Biochemist: The target is an ABM domain-containing protein from Alteromonadaceae, possibly just one domain of it, and the design is a 69-residue minibinder.

Target: MCTTTIEMVSYRLKAGISIEDLRATHSAVNNFCLAQPGFLYRSISQDEHQTWFDVVYWKTMDDAKAAGEAFMQSNIGQILVNLIDNTTMQMRHMLADAEAYPQMLAIYANHGTSETPGL

Starting binder: EKIDLSGFSFKSVFKLQMAVSDARIGLISKKEAKKKLEKIIKKAEKKVEDSEETRKNFKKALDYYVSKL

Predicted starting complex, target first:
């Protein structure tokens, strides 16, 4: 039984770094995540205080931690971290206590099997 | 309440916060987390110029993260 791991990272950008600089990383970071074992979902957003929230869902805690190590060693990882004000960065892992998905997304999250045909 | 994170790489700050998070959600004991925090701080301290101010800053950082356990 695997409990979905949620990784939440928040930060502000360094002085002089634009929103466009960060946005230029989204596609490559998404591609990095999609290649990692256990990746489920990523959403990156900004609040009204210019704080960015990068939230990633992983099948397991081990998957999240392995991906984090690989990211820190990757070229896109180096690019992204150079945009971030380290003094504002926060991260935590959380274990999902409850989840709900539309039927179609639940099939994709469980590798698209037909074991749940409209039940 | 603010600590000076000068001399810490992004990776070091990430690892410090992960050790605290792991302890708070029960993946490791607080004793294990304290040992991890000490190792991370010690490694980060070795990468900067040694001074009395630097040593005090790193001590404050360690105390801060231990208090979060």
């Amino acid at each position: 039984m695997c409990t979905t791991t949620i990784e939440m990272v928040s930060y502000r950008l360094k002085a002089g770094i634009s929103i466009e600089d960060l946005r230029a990383t989204h596609s490559a970071v998404n591609n990095f995540c999609l290649a990692q074992p256990g990746f489920l979902y990523r959403s990156i957003s900004q609040d009204e205080h210019q704080t960015w929230f990068d939230v990633v869902y992983w099948k397991t805690m081990d998957d999240a931690k392995a991906a984090g190590e690989a990211f820190m060693q990757s070229n896109i990882g180096q690019i992204l971290v150079n945009l971030i004000d380290n003094t504002t960065m926060q991260m935590r892992h959380m274990l999902a206590d409850a989840e709900a998905y539309p039927q179609m997304l639940a099939i994709y999250a469980n590798h698209g099997t037909s074991e749940t045909p409209g039940l | 309440e603010k600590i000076d994170l000068s001399g810490f790489s992004f990776k070091s700050v990430f690892k410090l916060q992960m050790a605290v998070s792991d302890a708070r959600i029960g993946l490791i004991s607080k004793k294990e987390a304290k040992k991890k925090l000490e190792k991370i701080i010690k490694k980060a301290e070795k990468k900067v110029e040694d001074s009395e101010e630097t040593r005090k800053n790193f001590k404050k950082a360690l105390d801060y993260y231990v208090s979060k356990l």

Where do they meet?

Structural biologist: The binder's first helix lies along a target strand, from M89 to H93. Binder F10 and F14 cover a greasy patch around target M72 and M89, while Q17 and S21 hydrogen-bond to the strand's backbone. Binder D22 pairs with target K65, and the flanking loops reach target N86, T87 and M61. Every structure and outcome here is a computed view of the interface, not a laboratory measurement.

Biochemist: What would you expect S9L+L27I to do to binding?

Structural biologist: Probably weaken it greatly. Both are loop positions: S9 grazes target N86, and L27 rests against target M61. The candidate cannot be placed reliably on the target, so there are no new contacts to explain the loss.

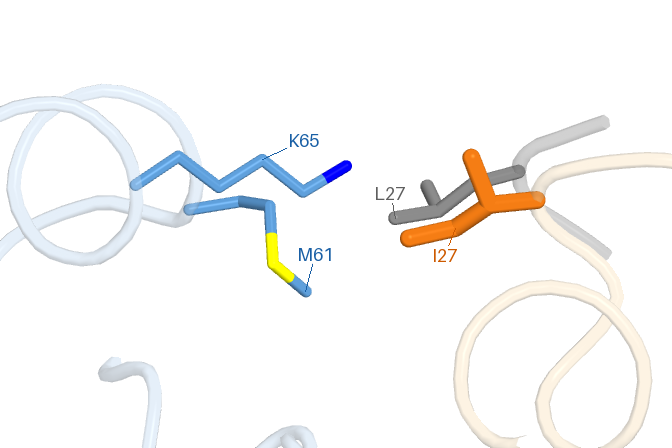
L27I near target M61 and K65, with the old side chain gray, the new one orange and target residues blue. These views use one predicted model apiece and draw its polar contacts as dashes; the text goes by what most predictions agree on, which may be fewer bonds.

Biochemist: Could L5W+S21K+L27G weaken the interaction?

Structural biologist: Yes, a large loss is predicted. Loop residue L5 touches target T87, and S21 sits against target R92 while bonding to the backbone of H93. Lysine there may be too long and too positive, and glycine removes the side chain that meets target M61. With no dependable pose, these remain guesses.

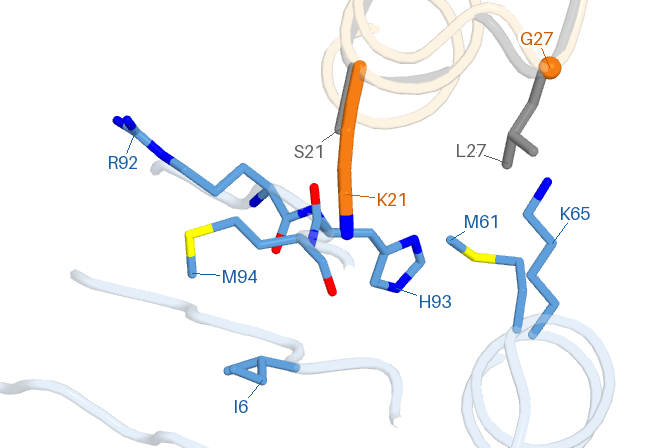
S21K and L27G laid onto the earlier pose, near target M61, K65, R92 and H93.

Biochemist: Should K11R+V13T+D22T be avoided?

Structural biologist: Yes, predicted binding drops sharply. Helix positions 11 and 13 still touch target M72 and M89, respectively, but T22 merely rests against target K65, without a salt bridge. S21 also trades its backbone bond for another hydrogen bond to target H93. The missing charge pair is a plausible cause, though it isn't isolated.

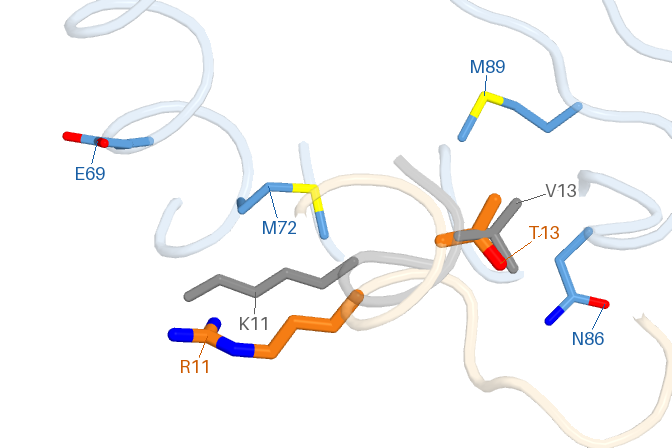
K11R and V13T with target E69, M72, N86 and M89.

Biochemist: What do you expect from K11Q+S21Y+I25Y?

Structural biologist: Probably much weaker binding. In the running best, K11 lies against target M72, S21 hugs the strand, and I25 skims target M61, H93 and L95. The added rings could crowd the helix away from the strand, but no trustworthy arrangement emerges to show it.

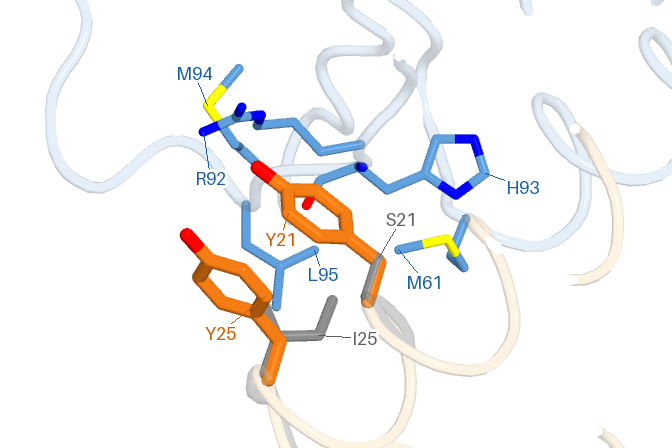
S21Y and I25Y laid onto the earlier pose, near target M61, R92, H93 and L95.

Biochemist: Could F14A+I25V+L27F loosen the complex?

Structural biologist: Yes, it likely loosens it considerably. F14 nestles among target M72, M89 and M91, whereas alanine hardly reaches the latter pair. V25 stays peripheral, and F27 adds target K65 to its contact with M61. I suspect the hollow left at position 14 outweighs that addition.

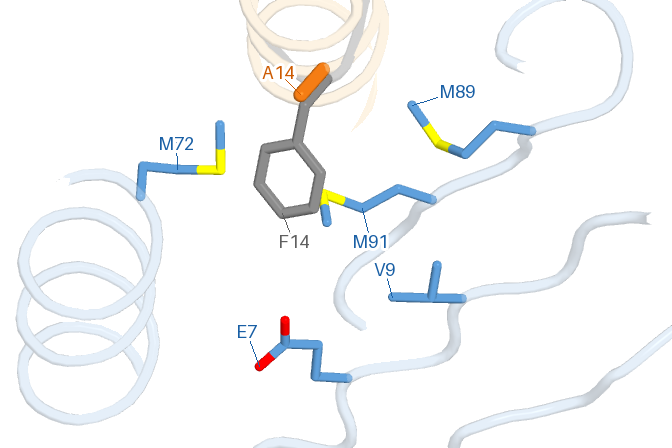
F14A among target M72, M89 and M91.

Biochemist: Is M18F+D22A+L27V one to avoid?

Structural biologist: Yes, modelled binding falls steeply. Helix residue M18 touches target K65 and H93, and phenylalanine extends that to M61, A64 and M91. V27 still meets target M61, but A22 gives up the salt bridge to K65. Touching more of the target does not guarantee a better design.

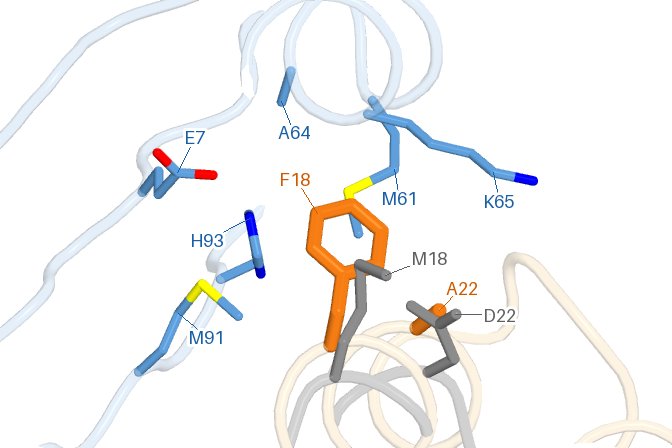
M18F and D22A with target M61, A64, K65, M91 and H93.

Biochemist: How should F8L+F14Y+Q17K affect binding?

Structural biologist: It probably weakens it a great deal. Loop position 8 keeps its backbone bond to target N86, and Y14 keeps the methionine contacts while adding a hydrogen bond to target E7. K17 bonds to target Q90 but loses glutamine's bonds to the backbone of M89 and M91. That may matter: an amide can both donate and accept hydrogen bonds, while lysine only donates.

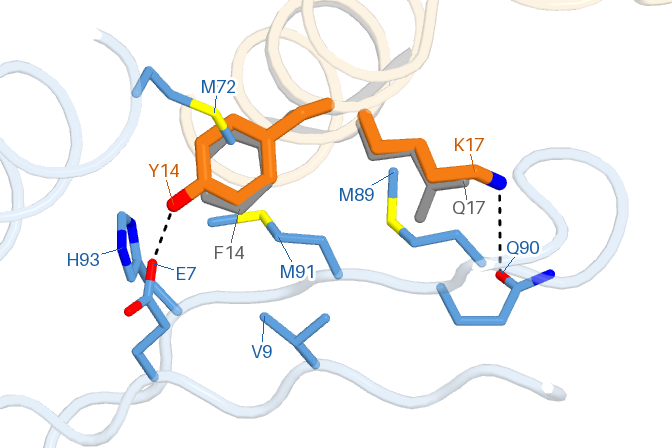
F14Y and Q17K with target E7, M72, M89, Q90 and M91.

Biochemist: Could F14M+Q17H weaken the interaction?

Structural biologist: Unlikely; it is predicted to stay similar. M14 loses target M72 but still meets M89 and M91. H17 keeps the backbone bond to target M89, though not to M91. Greasy bulk and a bond to the strand may suffice here. The starting design remains the running best.

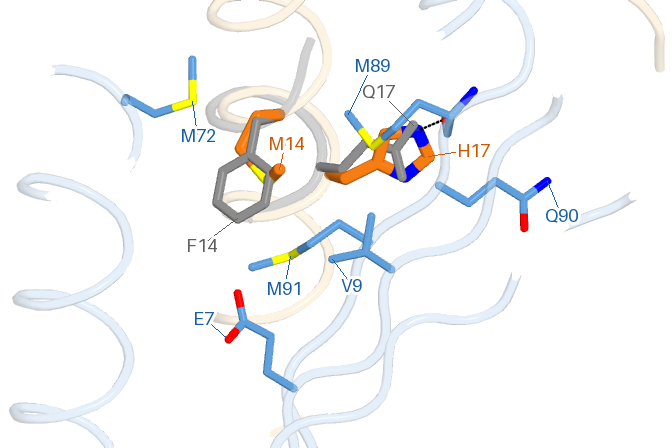
F14M and Q17H with target M72, M89, Q90 and M91.

Biochemist: Should F8Y+S21A be avoided?

Structural biologist: Yes, expected binding is far poorer, and the placement becomes uncertain. Alanine lacks the hydroxyl that serine can offer the backbone of target H93, so smallness alone may not suffice. Tyrosine could also disturb the loop that bonds to target N86.

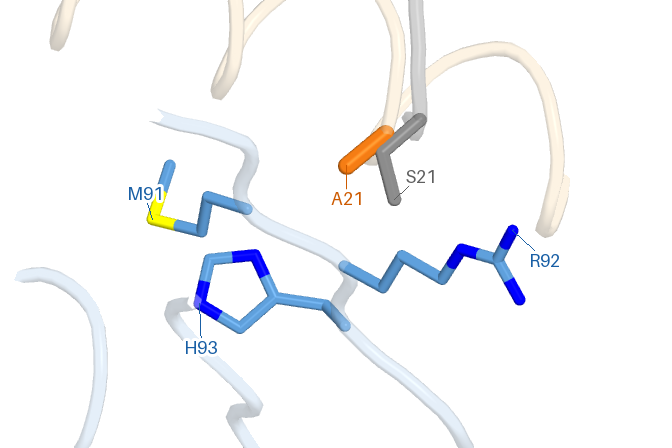
S21A beside target M91, R92 and H93.

Biochemist: What would F14Y+Q17N do to binding strength?

Structural biologist: Probably strengthen it, and this becomes the running best. Y14 stays among the target methionines, and its hydroxyl reaches target E7. The shorter N17 gives up the bond to target M89 but keeps the one to M91's backbone. Tyrosine also appeared in a much poorer candidate with L8 and K17, so its benefit, if any, seems to depend on its companions.

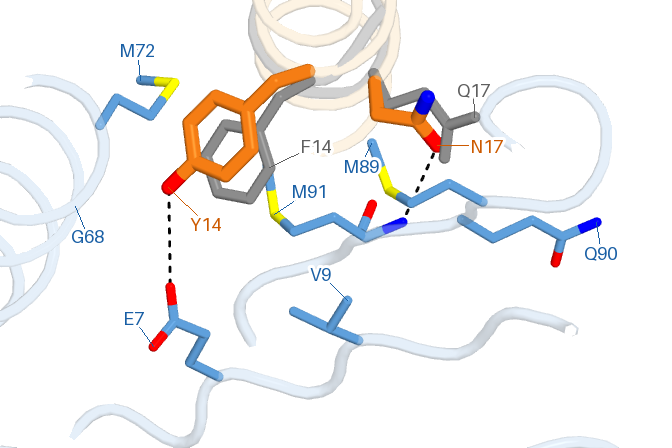
F14Y and Q17N with target E7, M72, M89, Q90 and M91.

Biochemist: Could N17Y+M18Y+D22Y weaken that interaction?

Structural biologist: Yes, the predictions say severely. The replacements remove the amide that bonds to target M91, the flexible methionine beside K65, M91 and H93, and the acid paired with K65. So many rings on one helix face may not fit, though no clear binding mode is available to check.

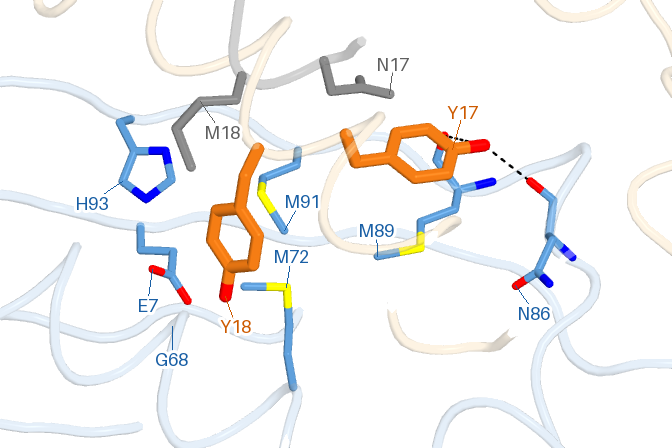
M18Y and N17Y with target E7, M72, M89, M91 and H93.

Biochemist: Should we steer clear of N17Q+L27K?

Structural biologist: Yes, computed binding is much worse. Q17 bonds to the backbone of target M89 instead of M91, and Y14 loses touch with M89. K27 still meets target M61 and gains a salt bridge to D62. Glutamine served in the starting design, so the contacts don't readily explain so large a drop.

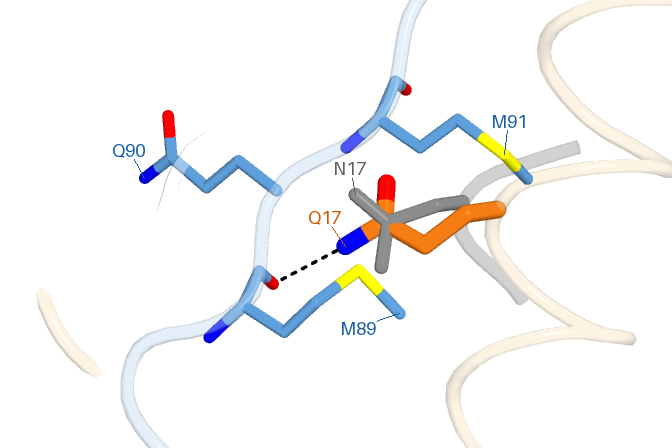
N17Q beside target M89, Q90 and M91.

Biochemist: What do you expect L5A+K11R to do, if anything?

Structural biologist: Probably nothing much to binding. Alanine still touches target T87. In the running best, K11 pairs with target E69 and leans on M72, and arginine does both too. These positions appear to have some latitude, but neither replacement is kept.

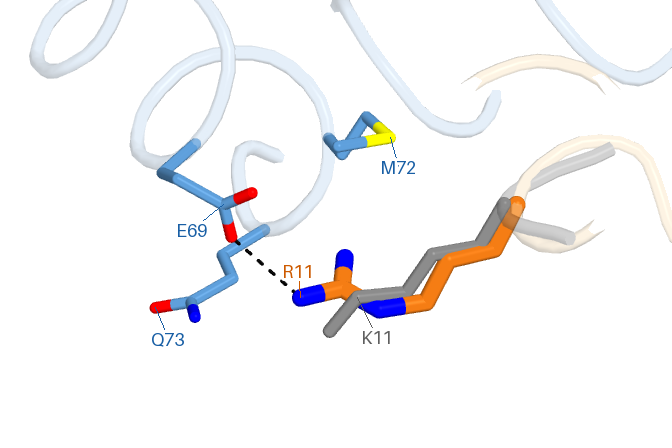
K11R with target E69, M72 and Q73.

Biochemist: Could N17F+M18Y+D22W weaken the hold on the target?

Structural biologist: Yes, it likely weakens it drastically. Again, rings replace the side chains that bond to target M91 and flank K65, and the binder has no convincing placement. Crowding and lost polar partners are both plausible causes.

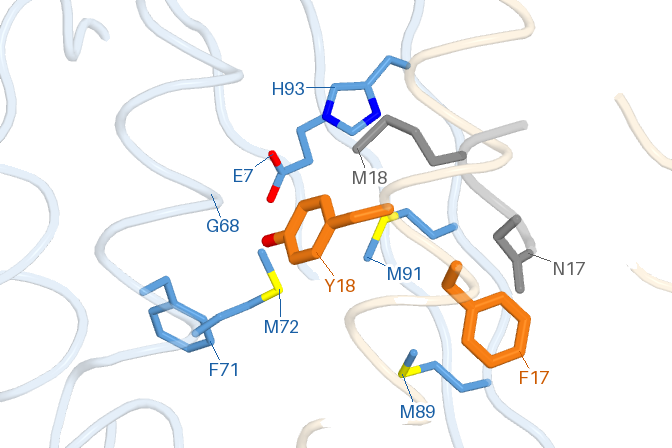
M18Y and N17F with target E7, M72, M89, M91 and H93.

Biochemist: Should R24F+I25L be avoided?

Structural biologist: Not necessarily; it is neutral in the predictions. Near the helix's end, phenylalanine removes a positive charge close to target R92 but finds no lasting contact. L25 adds target L95 to the existing contact with H93. Neither change is carried forward from this candidate.

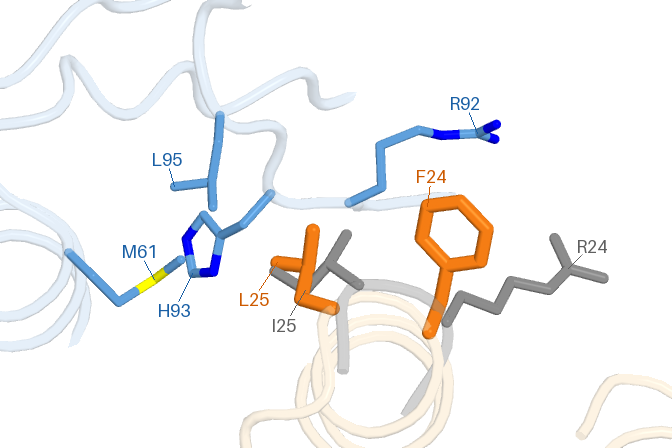
I25L and R24F with target M61, R92, H93 and L95.

Biochemist: What would you expect of L5M+D22P?

Structural biologist: Probably far weaker binding, with the pose left in doubt. Position 5, by target T87, has already tolerated alanine, so I suspect the proline. It removes the charge facing target K65 and lacks the backbone NH that a helix needs.

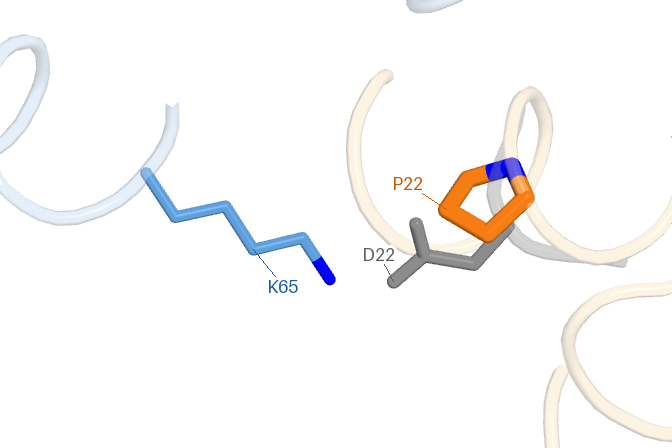
D22P laid onto the earlier pose, near target K65.

Biochemist: Could V13I+M18E+I25L weaken the interaction?

Structural biologist: Unlikely; it is predicted to strengthen it, making this the running best. I13 keeps target M89 and also reaches N86. E18 gives up target H93, keeps M91, and joins D22 in pairing with K65. L25 still touches target H93, and binder K15 gains a salt bridge to target E69. Better charge matching may explain the gain, but the replacements share the credit.

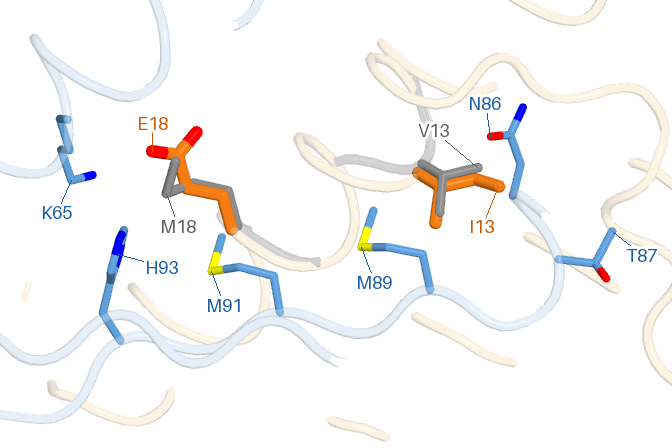
M18E and V13I with target K65, N86, M89, M91 and H93.

Biochemist: Is there reason to avoid D63E+Y65F?

Structural biologist: Not particularly; expected binding is about the same. Both are conservative changes in the binder's third helix, with no sustained target contact before or after. The running best stands.

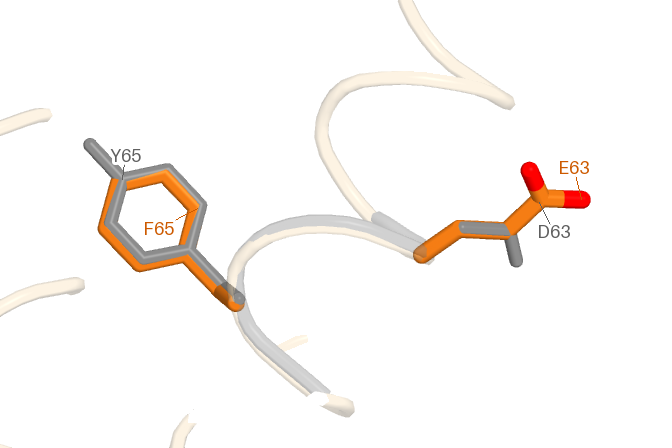
D63E and Y65F, with no target residue near enough to be drawn.

Biochemist: How would you expect L5Y+F8V+E18W to change binding?

Structural biologist: Probably weaken it substantially. Y5 moves from target T87 to N86, and V8 loses the backbone bond to N86. W18 swaps the salt bridge for contact with target M61, A64, K65 and H93. The whole binder shifts, and Y14 loses target E7 and M89, suggesting that the new side chains don't fit the previous seating.

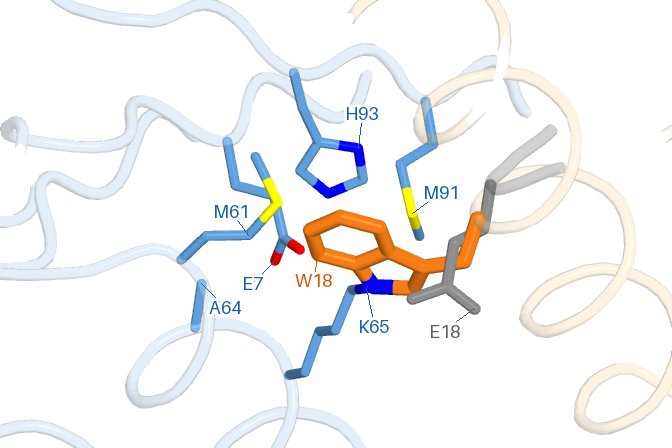
E18W with target M61, A64, K65, M91 and H93.

Biochemist: Which design comes out best overall?

Structural biologist: The one carrying V13I+F14Y+Q17N+M18E+I25L. It is predicted to bind far better than the start, with a confidently modelled interface.

Final binder: EKIDLSGFSFKSIYKLNEAVSDARLGLISKKEAKKKLEKIIKKAEKKVEDSEETRKNFKKALDYYVSKL

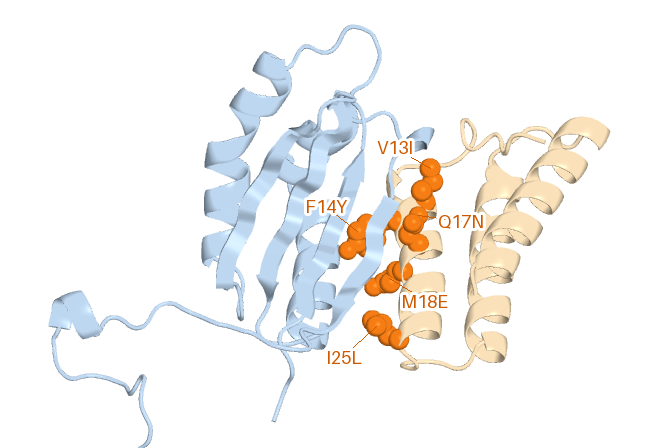
The final complex, with the target pale blue, the binder pale orange and side chains that differ from the start as orange spheres.

Biochemist: So what does this target want from a binder?

Structural biologist: The predictions favor a first helix with greasy side chains at 10, 13 and 14, covering target V81, I84, M72, M89 and M91, with tyrosine at 14 also reaching target E7. Along the strand, they favor compact hydrogen-bonding residues: asparagine at 17 for the backbone of target M91, and serine at 21 for that of H93. Acids at 18 and 22 suit target K65, and lysine at 15 suits target E69. At the edges, the best design has leucines at 25 and 27 against target H93 and M61, and a backbone bond from position 8 to target N86.

The predictions disfavor aromatic rings at 17, 18, 21 or 22, alanine at 14, and giving up S21, D22 or L27. Since every candidate combines replacements, these are recurring patterns or likely causes, not separately established effects.